Scientist: The target is a DUF6916 domain-containing protein from Pseudoalteromonas, possibly one domain of it: MEKFTFENVERTQGSIVKVAGQDGEVELRVSSVDRTKLNGEQWDAFRVLLKGSADEPLEQGIYRLTHDAFSDTELFLSPNSETEYEIYITTQK

The starting antibody Fv is: VH: QVQLVQSGAEVKKPGASVKVSCKASGYTFTKTLMNWMRQAPGQGLEWMGWIYIKNPSIKYADKFQGRVTFTLDTSISTAYMELSRLRSDDTAVYYCARSKPQGNIPDYWGQGTLVTVSS VL: DVVMTQSPLSLPVTLGQPASISCRSSQSLSTRHGESLLHWYLQKPGQSPQLLIYKASNRASGVPDRFSGSGSGTDFTLKISRVEAEDVGVYYCMQSKLSPPTFGQGTKLEIK

This is the structural model for those sequences.
Amino acid sequence: MEKFTFENVERTQGSIVKVAGQDGEVELRVSSVDRTKLNGEQWDAFRVLLKGSADEPLEQGIYRLTHDAFSDTELFLSPNSETEYEIYITTQK
Amino acid sequence: QVQLVQSGAEVKKPGASVKVSCKASGYTFTKTLMNWMRQAPGQGLEWMGWIYIKNPSIKYADKFQGRVTFTLDTSISTAYMELSRLRSDDTAVYYCARSKPQGNIPDYWGQGTLVTVSS
Amino acid sequence: DVVMTQSPLSLPVTLGQPASISCRSSQSLSTRHGESLLHWYLQKPGQSPQLLIYKASNRASGVPDRFSGSGSGTDFTLKISRVEAEDVGVYYCMQSKLSPPTFGQGTKLEIK
Repeated sequence: MEKFTFENVERTQGSIVKVAGQDGEVELRVSSVDRTKLNGEQWDAFRVLLKGSADEPLEQGIYRLTHDAFSDTELFLSPNSETEYEIYITTQK
Repeated sequence: QVQLVQSGAEVKKPGASVKVSCKASGYTFTKTLMNWMRQAPGQGLEWMGWIYIKNPSIKYADKFQGRVTFTLDTSISTAYMELSRLRSDDTAVYYCARSKPQGNIPDYWGQGTLVTVSS
Repeated sequence: DVVMTQSPLSLPVTLGQPASISCRSSQSLSTRHGESLLHWYLQKPGQSPQLLIYKASNRASGVPDRFSGSGSGTDFTLKISRVEAEDVGVYYCMQSKLSPPTFGQGTKLEIK
């Protein structure tokens, strides 16, 4: 089982993840996976940007993400717009 | 009863750091967001970031990126905010406020911590 | 970022009279479920902000029914049917639909 790590998630850029919540499932595209400024000696940190359709906007909340590159994972997702979402991963070293 | 109790007021010199604590009680600490806000004297509210405690997942407001650090001690249900390289315009009351992950509606606030930065 | 604009910024009111505060957002705050992620807070003098109204029109626990919220999309209103002395303070609207969450500038309510 593959964990939701920078290396595993970076490989998913350009591909579709399934995002499931209370209102069912939508498909989002992984548009970028980037180290954040917090990443360094004390923190293992990255951000995933996801793109979706304006027809199916997601609210901020906890969602289950599904992709072949990692085990099903519950993550906090926050929208920047009706079509763009962020997931932040922050692990203290 | 939900309660957020913050550490006491602090006086700091420019260039120093401050670490504010926020101890939570009366609810399940690990299933919520903690927001941090500040309010300069006579000014409005400014969001500094949130931490979703379970993962954790942290977002800092762009203005504070690189100077602010959120940490946790879940064994005592306490969140911390550390602000470094303090300037005089960092003088403010700092608040923690919890919310549910859905919708991020800060519903309970700490009493506030005055941080004064003066030479 | 979503800009939240309140009016008026200063609101002197006679005790017992109604008061109304407007909040406008630069983007729609509606969800696909028809709710608006717009909230109202009161900060009484020397106190922390307290939640009054969430999702445009829902009163928080313990909030008197003289407070009501309305609006949708980009235009929202907080109303106080009869102002009491304990209502003095600064009122903020806040949106939580889009990251980062943002506040209005505040409306200071004072008794004339």

Where do they meet?

Colleague: H: and L: mark the antibody's heavy and light chains, target residues have no prefix, and numbering is sequential along each chain. H:Leu33, H:Trp50, H:Tyr52 and H:Pro101 gather around Phe76. CDR-H2 also meets Glu86, Tyr88 and Thr90, CDR-L3 lies along Pro79 to Glu82, and CDR-L1 faces acidic Asp23 and Glu59. All structures and binding effects here are predictions, not measurements, and may be mistaken.

Scientist: What does the first round, H:p.Leu33Phe + L:p.Leu98Tyr + L:p.Ser99Arg, do?

Colleague: It is predicted to impair binding severely. The original leucines rest against Phe76 and against Pro79 and Ser81, while L:Ser99 shares a backbone hydrogen bond with Pro79. Larger side chains may crowd these sites, but there is no reliable structure to check.

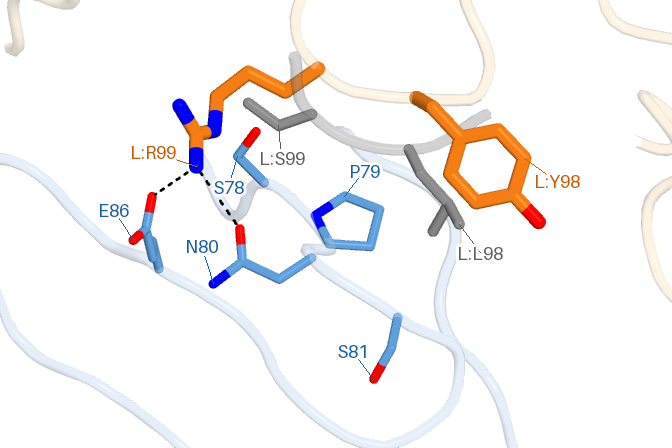
L:p.Ser99Arg and L:p.Leu98Tyr near Pro79 and Ser81, with old side chains gray, new ones orange and target residues blue. In every panel, a dashed line is a polar contact in that particular model; only those that persist from model to model count as bonds in the text.

Scientist: And H:p.Asn104Leu + L:p.Ser99Gln?

Colleague: That comes out far behind the start in the prediction. H:Asn104 only grazes Gln60, whereas L:Ser99 bonds to Pro79. The variant cannot be placed with confidence, so the cause stays open.

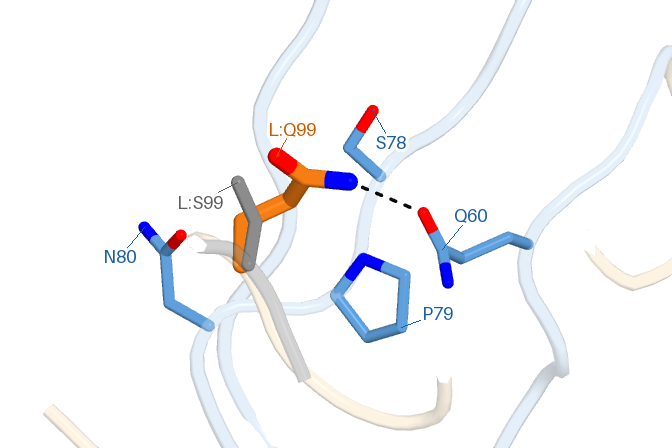
L:p.Ser99Gln near Ser78, Pro79 and Asn80.

Scientist: What about L:p.Leu98Phe?

Colleague: It is predicted to improve binding and becomes the current lead. This CDR-L3 position keeps Pro79 and Ser81 and adds Asn80 and Glu82, probably because a flat ring covers more of that stretch than leucine does.

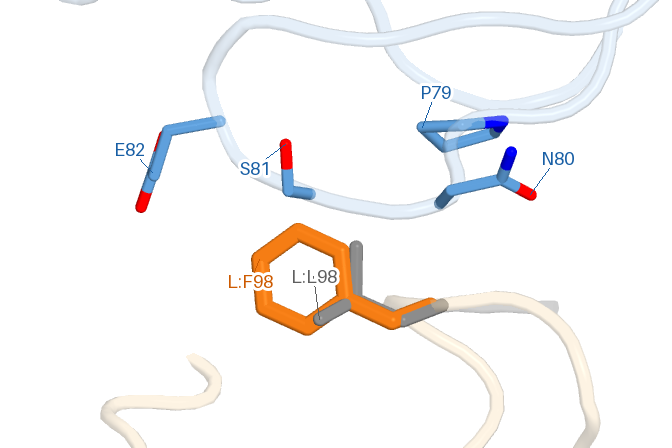
L:p.Leu98Phe beside Pro79 to Glu82.

Scientist: On that background, H:p.Lys59Val + H:p.Asn104Leu + L:p.Ser99Gly?

Colleague: The set is computed to be highly unfavorable. Valine cannot reproduce lysine's salt bridge with Glu86, leucine puts a nonpolar group near Gln60, and glycine may loosen the loop at Pro79. Without a dependable structure, these remain guesses.

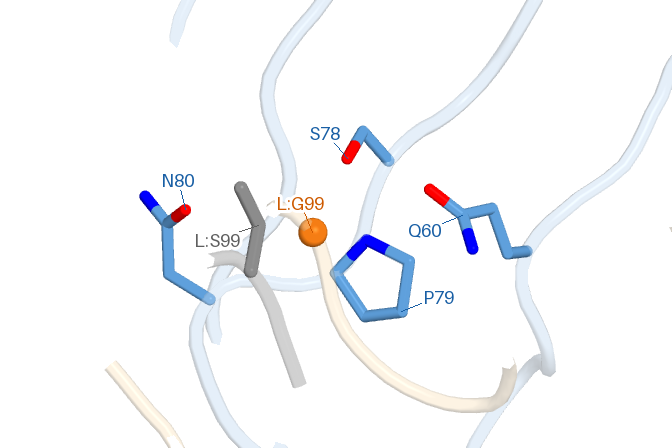
L:p.Ser99Gly near Ser78, Pro79 and Asn80.

Scientist: How does H:p.Tyr52Phe + H:p.Ile58Tyr fare?

Colleague: It is predicted to be very harmful. Phenylalanine still touches Ile62 and Phe76, and the new tyrosine touches Thr90, but H:Ser57 loses its hydrogen bond to the Tyr88 backbone. CDR-H2 may shift under either change.

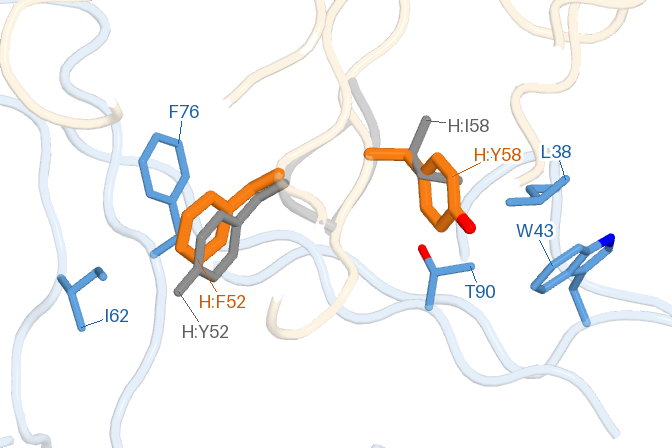
H:p.Tyr52Phe and H:p.Ile58Tyr with Ile62, Phe76 and Thr90.

Scientist: And H:p.Ser57His + L:p.Ser99Thr?

Colleague: The prediction puts it far behind. Histidine lies against Phe76, Ile87 and Tyr88 but gives up serine's hydrogen bond. Threonine bonds to Pro79 through its side chain instead of its backbone, and L:Phe98 loses Pro79 and Asn80, suggesting a displaced loop.

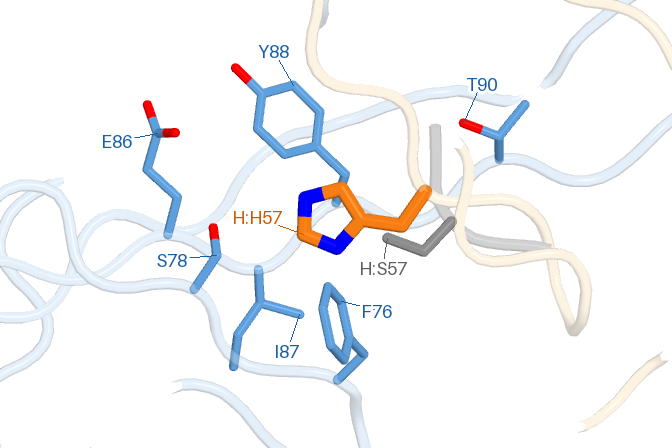
H:p.Ser57His near Phe76, Ile87 and Tyr88.

Scientist: What comes of H:p.Asn55Gln + L:p.Leu37Tyr + L:p.Lys97Arg?

Colleague: Together they are predicted to be helpful, and all enter the current lead. Where asparagine hardly reaches the target, the longer glutamine hydrogen-bonds to the Phe76 and Tyr88 backbones and touches Leu75 and Ile89. Tyrosine bonds to Glu59, where leucine has no steady contact. Arginine trades lysine's Glu82 salt bridge for a bond to the Leu58 backbone. At Gln60, a backbone bond from H:Gly103 replaces one from H:Pro101, and H:Asn104 makes contact. No single change can take the credit.

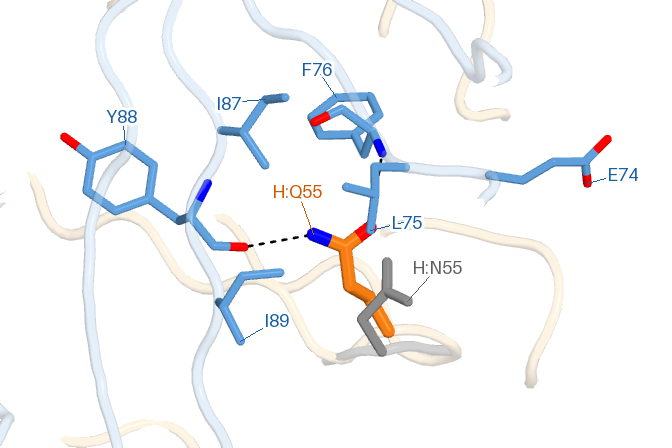
H:p.Asn55Gln among Leu75, Phe76, Tyr88 and Ile89.

Scientist: What about L:p.Ser99Ala?

Colleague: It is predicted to be harmless, without a gain, so serine stays. The Pro79 backbone bond survives, suggesting that the hydroxyl is dispensable.

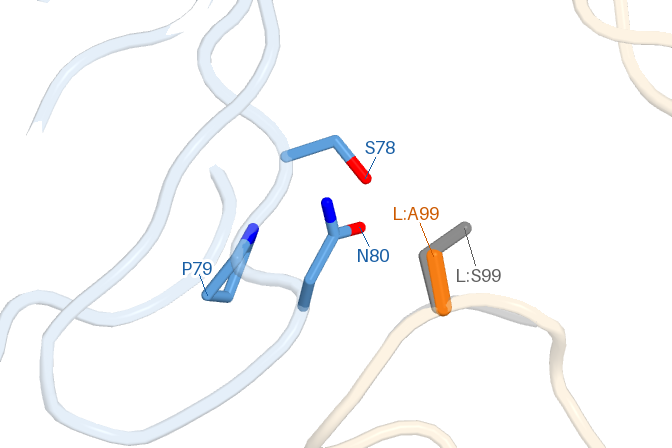
L:p.Ser99Ala beside Ser78, Pro79 and Asn80.

Scientist: And H:p.Ser57Ile + L:p.His33Tyr + L:p.Ser99Tyr?

Colleague: Predicted binding is greatly impaired. The original residues hydrogen-bond to Tyr88, Asp23 and Pro79, respectively. Added bulk may disrupt those close approaches, though the new arrangement is too uncertain to tell.

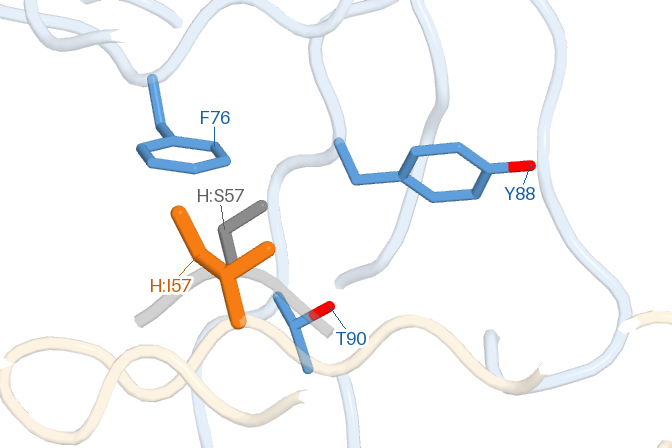
H:p.Ser57Ile near Phe76, Tyr88 and Thr90.

Scientist: How about H:p.Asn104Thr + L:p.Thr31Arg?

Colleague: This round is computed to be neutral, and the current lead stands. Threonine keeps Gln60 and adds Phe76, while arginine turns a simple contact with Glu59 into a salt bridge. Losses elsewhere, including the L:His33 bond to Asp23, may offset that.

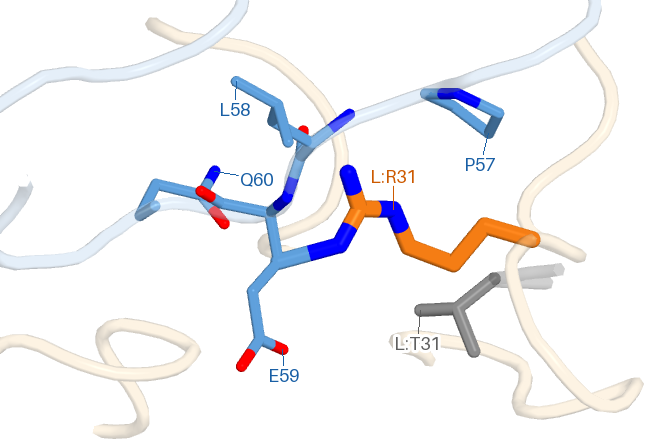
L:p.Thr31Arg near Pro57 to Gln60.

Scientist: What does H:p.Ser57Ala + H:p.Gln102Asn do?

Colleague: It comes out about level in the prediction and is not kept. Alanine touches Tyr88 without bonding to it, and the shorter asparagine loses glutamine's bond to Glu59. Apparently the H:Ser57 bond can be spared when the replacement is small.

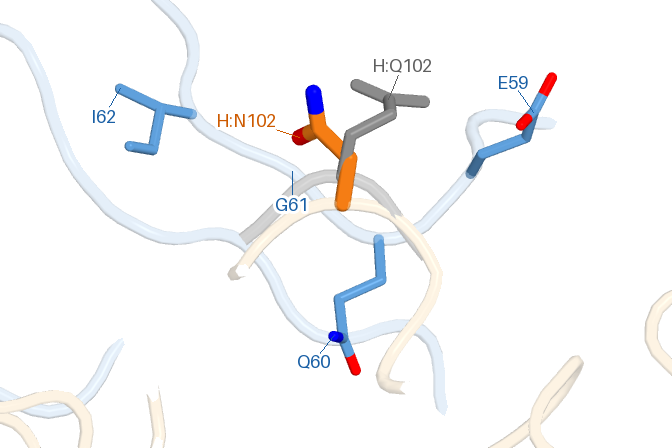
H:p.Gln102Asn near Glu59 to Ile62.

Scientist: And H:p.Tyr52Trp + H:p.Ile58Gln?

Colleague: That pair is computed to be unfavorable. Tryptophan adds Leu75 to the Ile62 and Phe76 contacts, and glutamine adds a hydrogen bond to Thr90. However, H:Gln55 loses Leu75 and its bonds to the Phe76 and Tyr88 backbones, perhaps pushed aside by the larger ring.

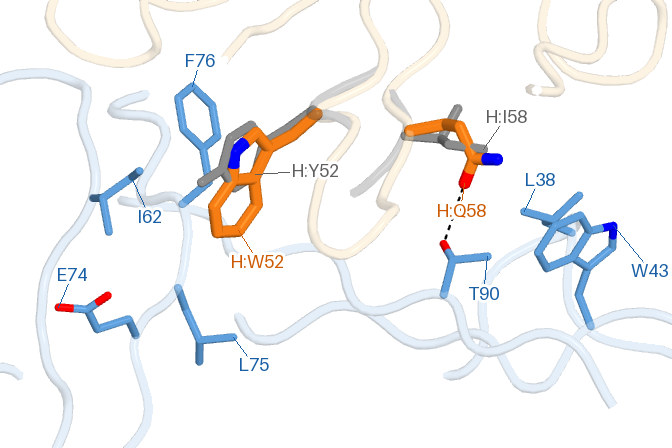
H:p.Tyr52Trp and H:p.Ile58Gln with Ile62, Leu75, Phe76 and Thr90.

Scientist: What about H:p.Pro56Leu + H:p.Asn104Gly?

Colleague: It comes out ahead in the prediction and becomes the current lead. Leucine, like proline, touches Thr90 and bonds to it through the main chain, while glycine largely withdraws from Gln60. H:Pro101 regains its Gln60 bond, and H:Gln55 exchanges the Tyr88 backbone for that of Glu74. Both changes allow more backbone freedom, which may let the loops settle, but the contacts alone do not explain the gain.

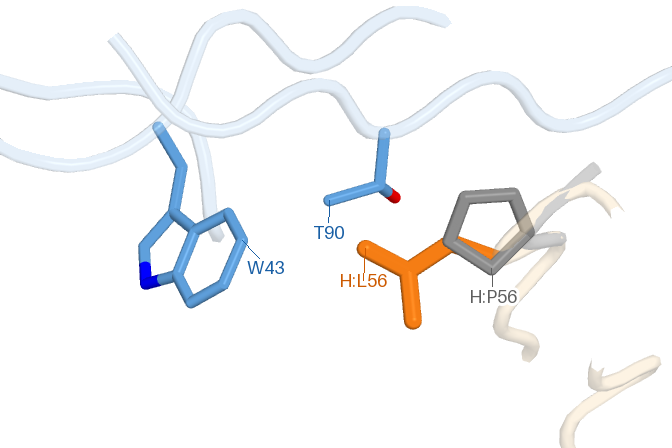
H:p.Pro56Leu beside Trp43 and Thr90.

Scientist: How does L:p.Ser99Ala behave on this background?

Colleague: Again it is predicted to be harmless, and again serine stays. Alanine preserves the Pro79 backbone bond, and extra contacts elsewhere, such as H:Trp50 with Gln60, bring no clear computed benefit.

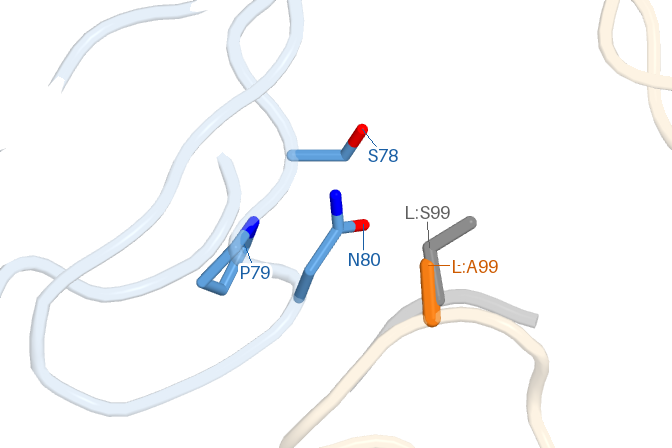
L:p.Ser99Ala with Ser78, Pro79 and Asn80.

Scientist: And H:p.Ile53Pro + H:p.Ser57Gly + L:p.Pro101Tyr?

Colleague: Predicted binding hardly moves, so the current lead remains. Neither residue at heavy position 53 steadily touches the target. Glycine gives up the Tyr88 bond, while tyrosine bonds to Gln60 from a previously idle position. H:Gln55 switches back from Glu74 to Tyr88, and the exchanges may simply cancel.

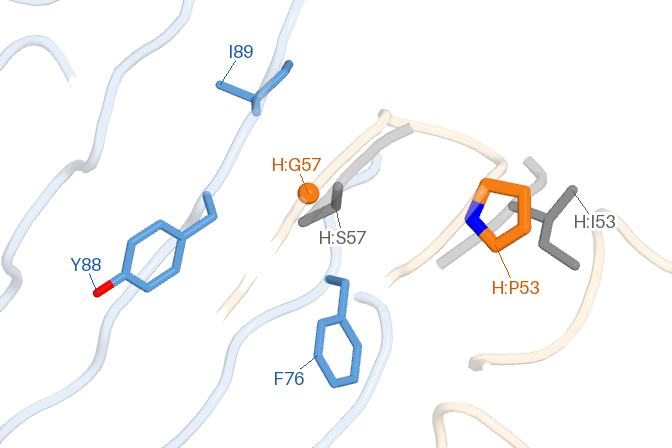
H:p.Ser57Gly and H:p.Ile53Pro with Phe76, Tyr88 and Ile89.

Scientist: What comes of H:p.Leu33Ile + H:p.Gln102Asn?

Colleague: The pair is computed to be neutral and is not adopted. Isoleucine meets Phe76 as the similarly sized leucine does, and both glutamine and asparagine only skim the region around Gln60.

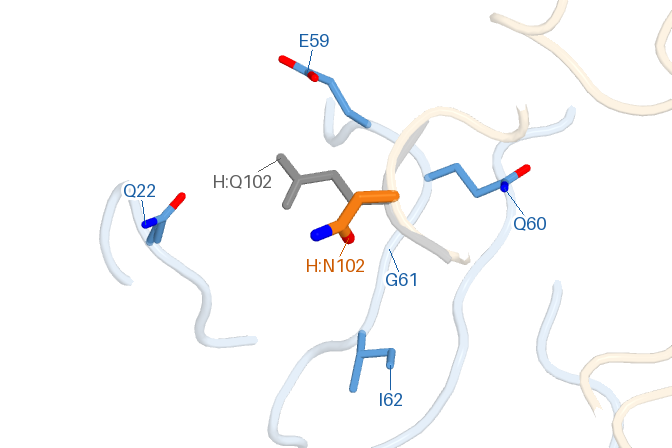
H:p.Gln102Asn near Gln22 and Glu59 to Ile62.

Scientist: How about H:p.Leu33Ile + L:p.Thr31Gly + L:p.Pro101Tyr?

Colleague: It roughly ties in the prediction, leaving the current lead in place. Isoleucine keeps Phe76, glycine nearly lets go of Glu59, and tyrosine again bonds to Gln60. A new bond from the L:Arg32 backbone to Glu59 may compensate for the missing threonine.

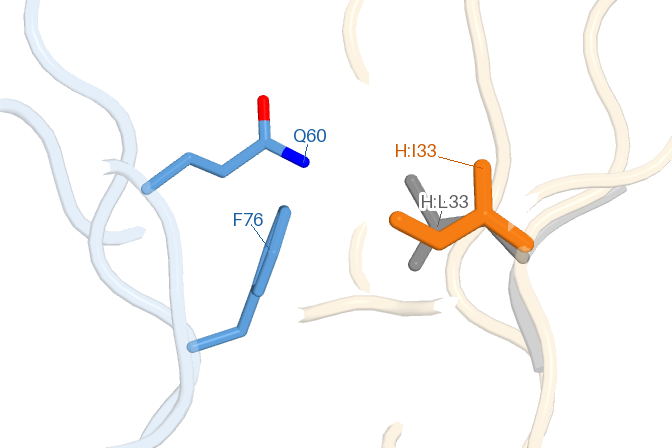
H:p.Leu33Ile beside Gln60 and Phe76.

Scientist: Which design is best overall?

Colleague: The one carrying H:p.Asn55Gln + H:p.Pro56Leu + H:p.Asn104Gly + L:p.Leu37Tyr + L:p.Lys97Arg + L:p.Leu98Phe. It comes out far ahead of the start in the prediction, with a confidently modelled interface: VH: QVQLVQSGAEVKKPGASVKVSCKASGYTFTKTLMNWMRQAPGQGLEWMGWIYIKQLSIKYADKFQGRVTFTLDTSISTAYMELSRLRSDDTAVYYCARSKPQGGIPDYWGQGTLVTVSS VL: DVVMTQSPLSLPVTLGQPASISCRSSQSLSTRHGESYLHWYLQKPGQSPQLLIYKASNRASGVPDRFSGSGSGTDFTLKISRVEAEDVGVYYCMQSRFSPPTFGQGTKLEIK

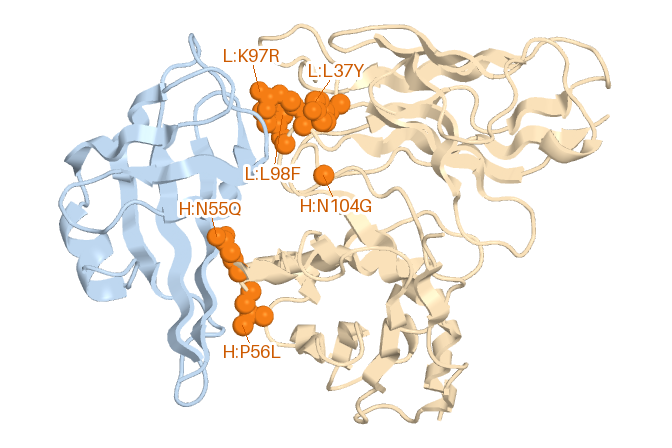
The whole final complex, with the target pale blue, the binder pale orange and side chains that differ from the start as orange spheres.

Scientist: So what does this target want from a binder?

Colleague: The predictions favor a nonpolar cluster around Phe76 and Ile62, supplied by H:Leu33, H:Trp50, H:Tyr52 and H:Pro101. They also favor the ring of L:Phe98 across Pro79 to Glu82, the only gain traced to a single change.

Around these, the favored design hydrogen-bonds to exposed target backbone, using the long polar side chains of H:Gln55 and L:Arg97 and the main chains of H:Gly103 and L:Ser99. Acidic residues get a positive charge or a donor: H:Lys59 for Glu86, L:Tyr37 for Glu59 and L:His33 for Asp23. H:Leu56 and H:Ile58 give Thr90 an aliphatic surface.

The predictions suggest keeping H:Ser57 small and L:Ser99 as serine or alanine. Larger residues at either, or glycine at the latter, appear only in designs computed to be far behind, though always alongside other changes. Replacing H:Tyr52 and H:Ile58 together is also disfavored. Extra contacts do not assure a predicted gain, especially when they cost a neighbor its hold on the target's backbone.